The helical surface of the flagellar protein FliT from Paenibacillus poses a problem of mixed chemistry. Its exposed hydrophobic side chains lie among glutamates, lysines and arginines, so a binder must cover the former without stranding the latter away from water or a polar partner.

The target sequence is: MTDTEKLRHLVNKYSLLSNHTIANISELDEEQLLNYSEQRESIVNEIGSYTLLLTDDMKAEIKQLLIGEGVIVERMLEIKNEAAEWLEKRGNIRSQQNAYQHSYSADSVFIDYRK

The starting design is a 76-residue minibinder: NDDDLGPDGRAQKKRYELMNKLLGIQARIMKSFAKALDNDKLILAIYRKLKSKGALTKKNRKKLLKKFGIDDPDDN

The binder lays its first helix along the site, with support from its second helix and loops. Each mutant is built on the running best, initially the starting design, and compared with it. All structures and binding effects here are predictions, not experimental findings.

## Mutant 1: D40P

Binder D40, in the second helix, has no lasting contact with the target. With D40P, the binder ends up binding about as well as before in the prediction. Proline makes no contact either, and the position apparently tolerates both the lost charge and a stiffer backbone. The swap is not kept.

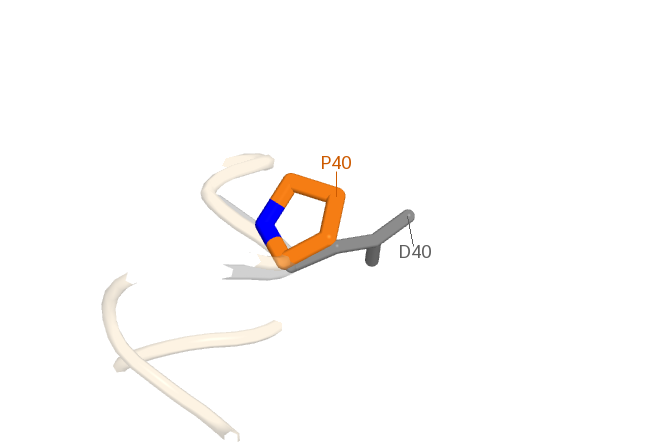
D40P, with the old side chain gray and the new one orange; target residues, blue in these close-ups, are too distant to appear. Each close-up shows one of several predicted models, with close polar atoms joined by dashes; some don't hold up in repeat predictions, and the text doesn't count them.

## Mutant 2: E17D, K21F and F33L

In the binder's first helix, E17 has no steady partner, K21 grazes target L34 and E38, and F33 sits against target Y14, V44, I62, L65 and L66. Relative to the running best, these swaps make a better predicted binder.

F21 now rests on target L34, while binder L33 keeps most of the phenylalanine's partners, exchanging target L65 for E69. D17 remains out of contact, and binder A55 gains target L77. Added nonpolar cover at 21 and an easier fit at 33 are both plausible causes, which this mutant cannot separate. It becomes the running best, with all three swaps carried forward.

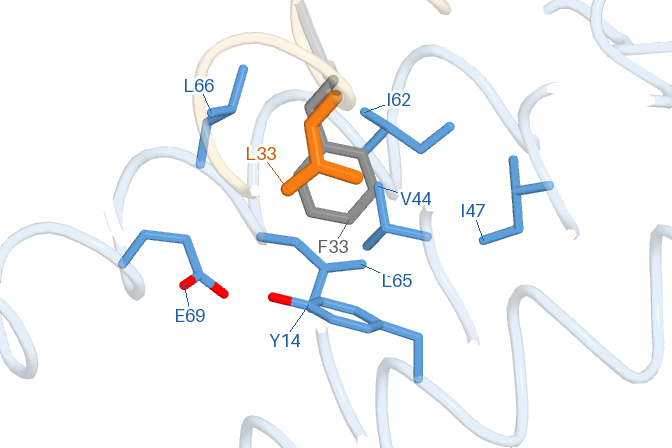
F33L among target Y14, V44, I62, L65, L66 and E69.

## Mutant 3: L33I

Binder L33 occupies a pocket lined by target Y14, V44, I62, L66 and E69. On evaluation, L33I is predicted to bind more weakly than the running best. Isoleucine reaches the same residues, so the contacts alone do not explain the loss. Its branch next to the backbone may suit the pocket or the helix less well. Leucine stays.

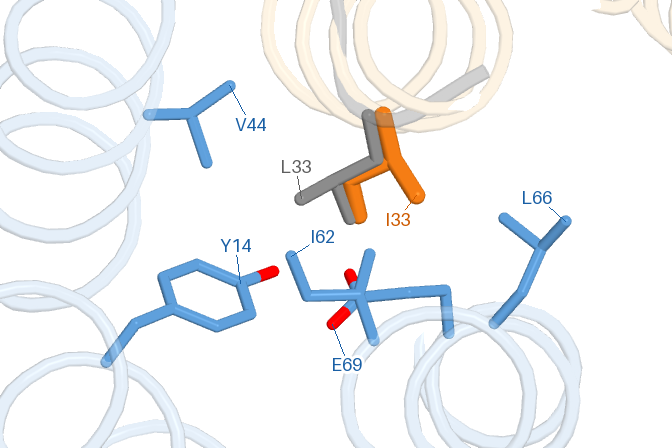
L33I beside target Y14, V44, I62, L66 and E69.

## Mutant 4: M19Q

Binder M19, in the first helix, lies against target E30, M76, I79 and K80. Set against the running best, M19Q is computed to be equivalent. Glutamine retains target I79 and K80 but gives up E30 and M76. A polar side chain of similar length seems adequate at this partly charged spot, though the swap is not adopted.

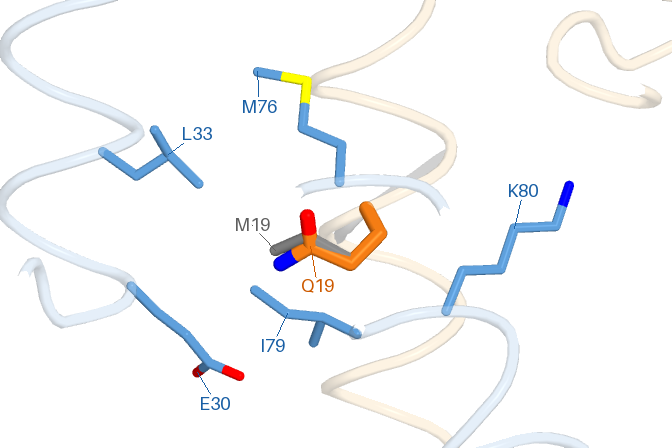
M19Q with target E30, M76, I79 and K80.

## Mutant 5: R15H, L33D and A34F

Binder R15 forms salt bridges with target E30 and E82, binder L33 fills the pocket by target Y14, and binder A34 brushes target L66. Predicted binding after these swaps is far weaker.

No reliable bound arrangement emerges, so new contacts cannot be assigned. Burying an aspartate among hydrophobic residues is a likely cause, since a carboxylate is costly to strip of water, but the other swaps may contribute. None is kept.

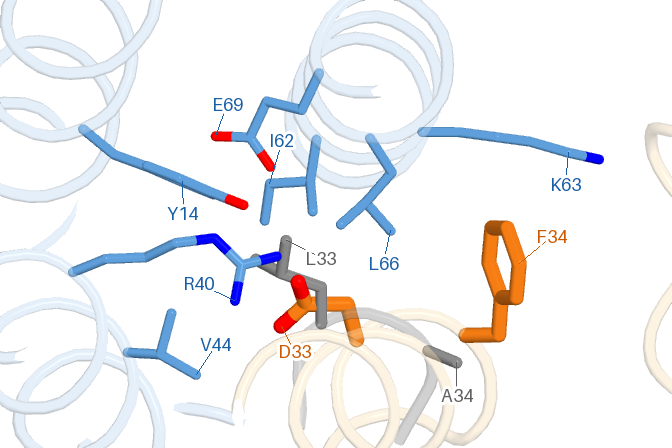
L33D and A34F with target Y14, V44, I62, K63 and L66.

## Mutant 6: D8S, L23I and L33F

Along the binder's first helix, D8 touches target W86, L23 covers target V73, M76 and L77, and L33 holds its pocket. With these swaps, the modelled binder ends up binding worse.

S8 still meets target W86, I23 loses target V73, and F33 adds target L65. Poorer packing at 23 or crowding at 33 could be responsible, and the running best is unchanged.

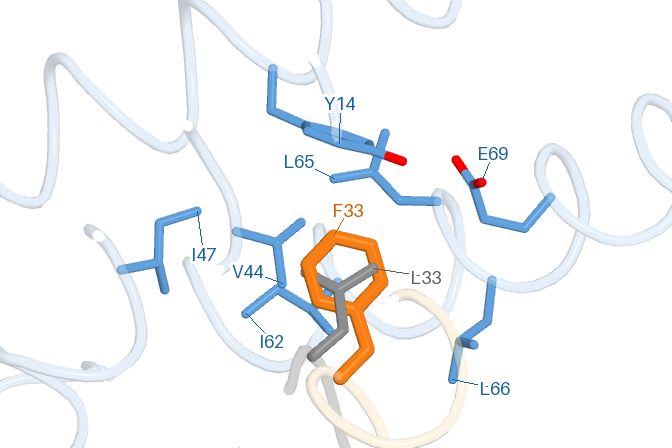
L33F, one of this mutant's swaps, among target Y14, V44, I47, I62, L65 and L66.

## Mutant 7: L33F

Here only binder L33 changes, at its seat against target Y14, V44, I62, L66 and E69. Relative to the running best, L33F makes a poorer predicted binder.

The ring keeps those partners and adds target L65. Binder I29 also gains target V44 and E69, while binder A55 loses target L77. Wider contact thus need not mean a better fit, and the ring may be bulky enough to shift the binder. Leucine is retained, and this isolated reversal suggests that F33L contributes to the gain in mutant 2.

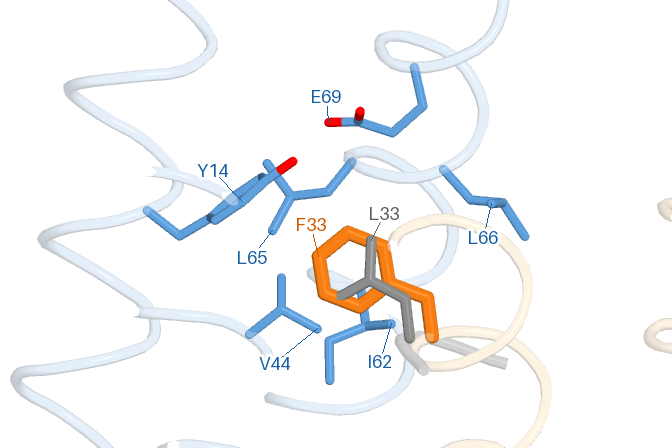
L33F alone, with target Y14, V44, I62, L65, L66 and E69.

## Mutant 8: R28K

Binder R28, in the first helix, forms a salt bridge with target E41. Once evaluated, R28K is expected to bind about as strongly as the running best. Lysine preserves the charge but only skims the glutamate, which suggests that the exact pairing matters little, perhaps because water competes for both groups. Arginine stays.

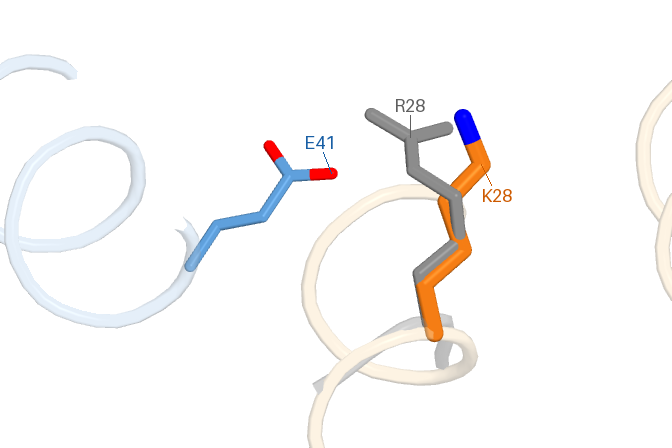
R28K next to target E41.

## Mutant 9: L22Q, M30W and L42F

Binder L22 nestles against the target's L33, L34 and M76, and binder M30 against target L66 and E69. In the binder's second helix, L42 just reaches target L66. Against the running best, the combination is predicted to be weaker.

Q22 keeps its neighbours and adds hydrogen bonds to target S37 and the backbone of target E30 and L34. W30 extends to target G70 and V73, and F42 meets target K63, L66 and I67. However, binder L23 loses target V73, and binder Q26 loses target I72 and M76. The larger rings may displace existing packing, or the new hydrogen bonds may not repay the burial of an amide. The swaps are discarded.

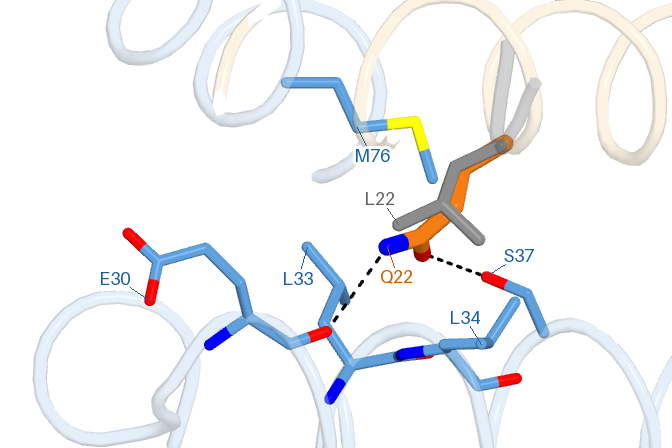
L22Q with target E30, L33, L34, S37 and M76.

## Mutant 10: D8N

Binder D8 leans on target W86 near the start of the first helix. Computed binding after D8N is essentially the same. Asparagine has a similar shape and preserves the contact, so the negative charge appears dispensable. The running best keeps aspartate.

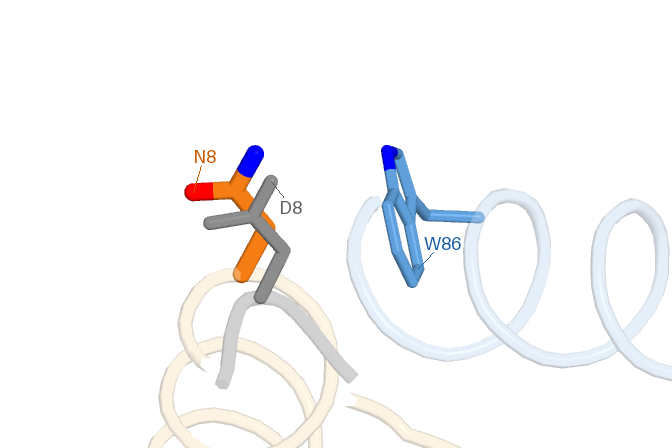
D8N beside target W86.

## Mutant 11: L18R, N20D and Q26N

Binder L18 touches target E30, and binder N20 hydrogen-bonds to target K80. Binder Q26 hydrogen-bonds to target R40 and E69 while lying across I72, V73 and M76. With all three swapped, the binder ends up with worse predicted binding.

R18 hardly engages target E30, although D20 forms a salt bridge with target K80. N26 keeps only target E69 and V73. Being one methylene shorter, asparagine probably cannot span the site as glutamine does, though its effect is not isolated. The mutant is set aside.

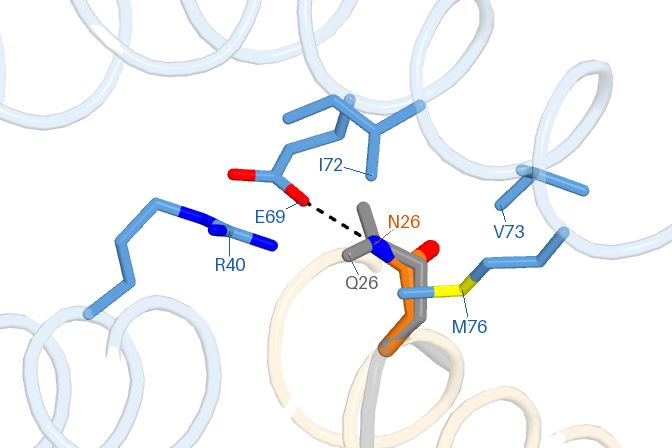
Q26N among target R40, E69, I72, V73 and M76.

## Mutant 12: R15T

Binder R15 pairs with the carboxylates of target E30 and E82. Relative to the running best, R15T makes an equivalent binder in the prediction. Threonine hydrogen-bonds to target E30 and touches A83, while binder M19 loses target E30. Either the new contacts compensate or the salt bridges contribute little. The swap is not carried forward.

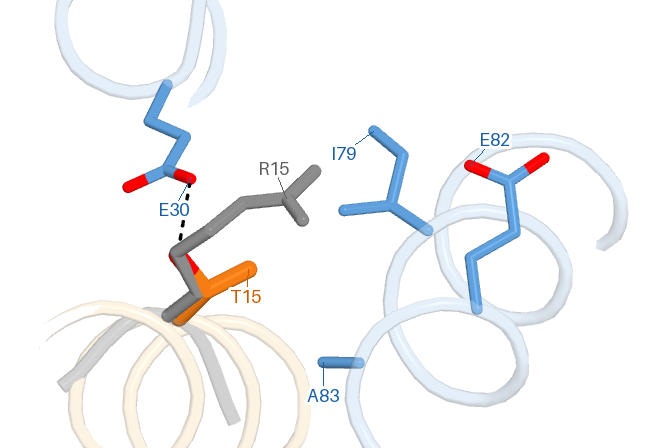
R15T with target E30, I79, E82 and A83.

## Mutant 13: Q12L, L18E and K53S

Binder Q12 rests on target A83, W86 and L87, and binder L18 on target E30. From the binder's second helix, K53 forms a salt bridge with target E74 and lies along L77. On evaluation, this mutant is predicted to bind more weakly than the running best.

L12 keeps the same partners, but E18 brings a negative charge close to target E30. S53 loses the salt bridge and most contact with target L77, and binder D8 leaves target W86. Repulsion and lost second-helix support may both count. None of the swaps is kept.

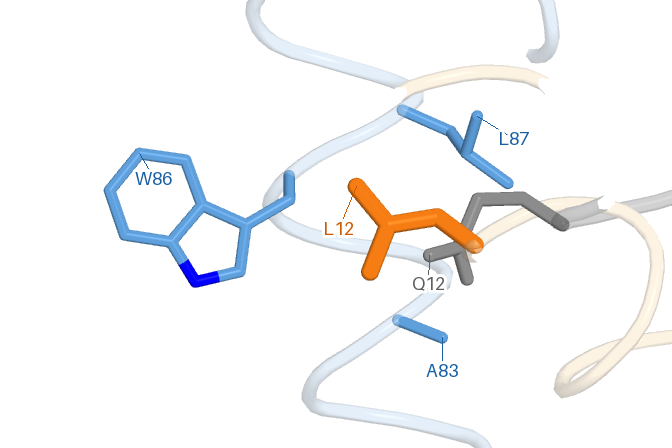
Q12L against target A83, W86 and L87.

## Mutant 14: L23D, L33R and I46S

Binder L23 covers target V73, M76 and L77, binder L33 sits in its pocket, and binder I46, in the second helix, meets target L66. Compared with the running best, modelled binding with these swaps is far weaker.

The binder can no longer be placed with confidence. Two charges and a small polar group replace hydrophobic side chains, which presumably undermines the nonpolar centre of the interface, though no single swap can be blamed. The running best stands.

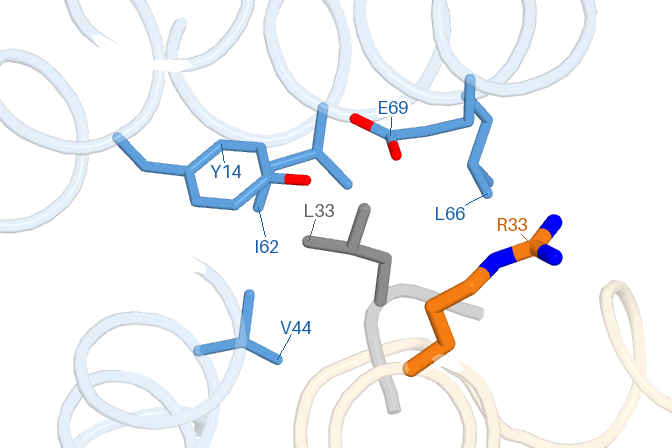
L33R, laid onto the earlier design's pose, with target Y14, V44, I62, L66 and E69.

## Mutant 15: L23S

This swap alters only binder L23, over target V73, M76 and L77. Predicted binding after L23S is weaker. Serine retains just a glancing contact with target M76 and is probably too small and polar to cover the patch. Leucine stays.

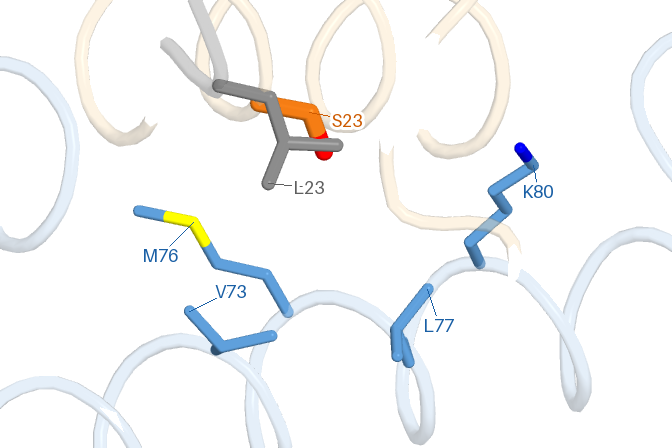
L23S with target V73, M76, L77 and K80.

## Mutant 16: M19T, A36Q and K53L

Binder M19 contacts target E30, M76, I79 and K80, binder A36 grazes target T51 and L54, and binder K53 engages target E74 and L77. With these swaps, the binder is predicted to end up binding worse.

T19 keeps only target M76 and K80, and L53 holds target L77 without the salt bridge. Q36 settles against target I47, T51 and L54, hydrogen-bonding to T51. Meanwhile, binder Q12 loses target A83, and binder L23 loses target V73 and L77. These scattered losses seem to outweigh the new contacts, and the mutant is dropped.

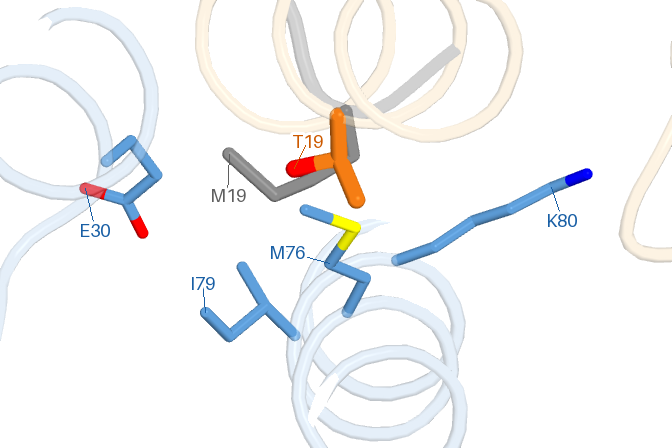
M19T with target E30, M76, I79 and K80.

## Mutant 17: K31L

Binder K31 lies in the first helix and has no persistent target contact. Relative to the running best, K31L makes a better predicted binder.

Leucine has no steady partner either, while binder L23 loses target V73 and binder L33 loses target E69. The contacts do not explain the gain, although leucine might stabilize the helix or its packing within the binder. The swap is kept.

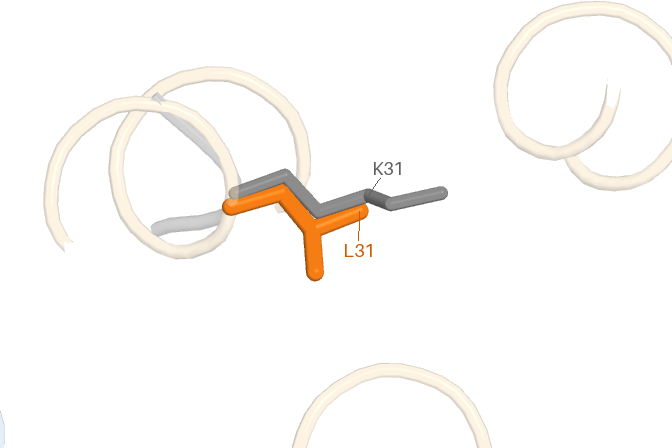
K31L, with no target residue near enough to be drawn.

## The resulting design

The best design overall carries E17D, K21F, K31L and F33L, and is predicted to bind far better than the starting design.

Its sequence is: NDDDLGPDGRAQKKRYDLMNFLLGIQARIMLSLAKALDNDKLILAIYRKLKSKGALTKKNRKKLLKKFGIDDPDDN

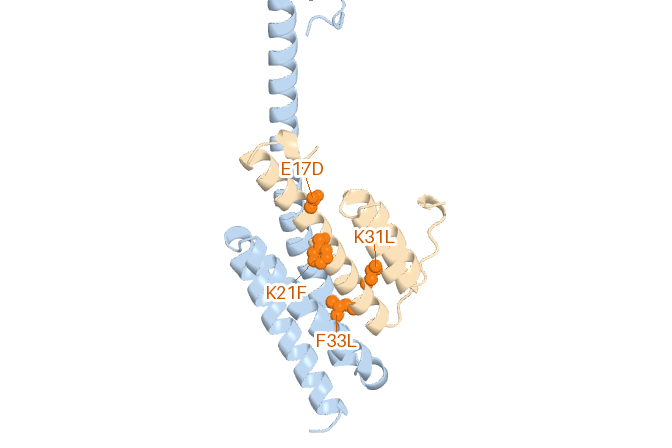
The final complex, with the target pale blue, the binder pale orange and the side chains that differ from the start as orange spheres.

## What FliT asks of a binder

The predictions favor a helix with well-fitted aliphatic side chains. The clearest cases are leucine at binder position 33, against target Y14, V44, I62 and L66, and leucine at 23, over target M76 and L77. Binder F21, L22, I29, M30, L37, I46 and L50 extend this nonpolar face, although their separate contributions are untested. Leucine is also favored over lysine at 31, outside the contact surface.

Among polar contacts, the predictions appear to favor binder Q26, spanning target R40 and E69, and binder K53, paired with target E74, though both inferences rest on combined swaps. Binder positions 8, 15, 19, 28 and 40 each tolerate a single swap without predicted gain.

The changes to avoid are isoleucine or phenylalanine at 33 and a small polar residue at 23. Less certainly, the predictions also disfavor charge at either position and an acidic side chain at 18, beside target E30.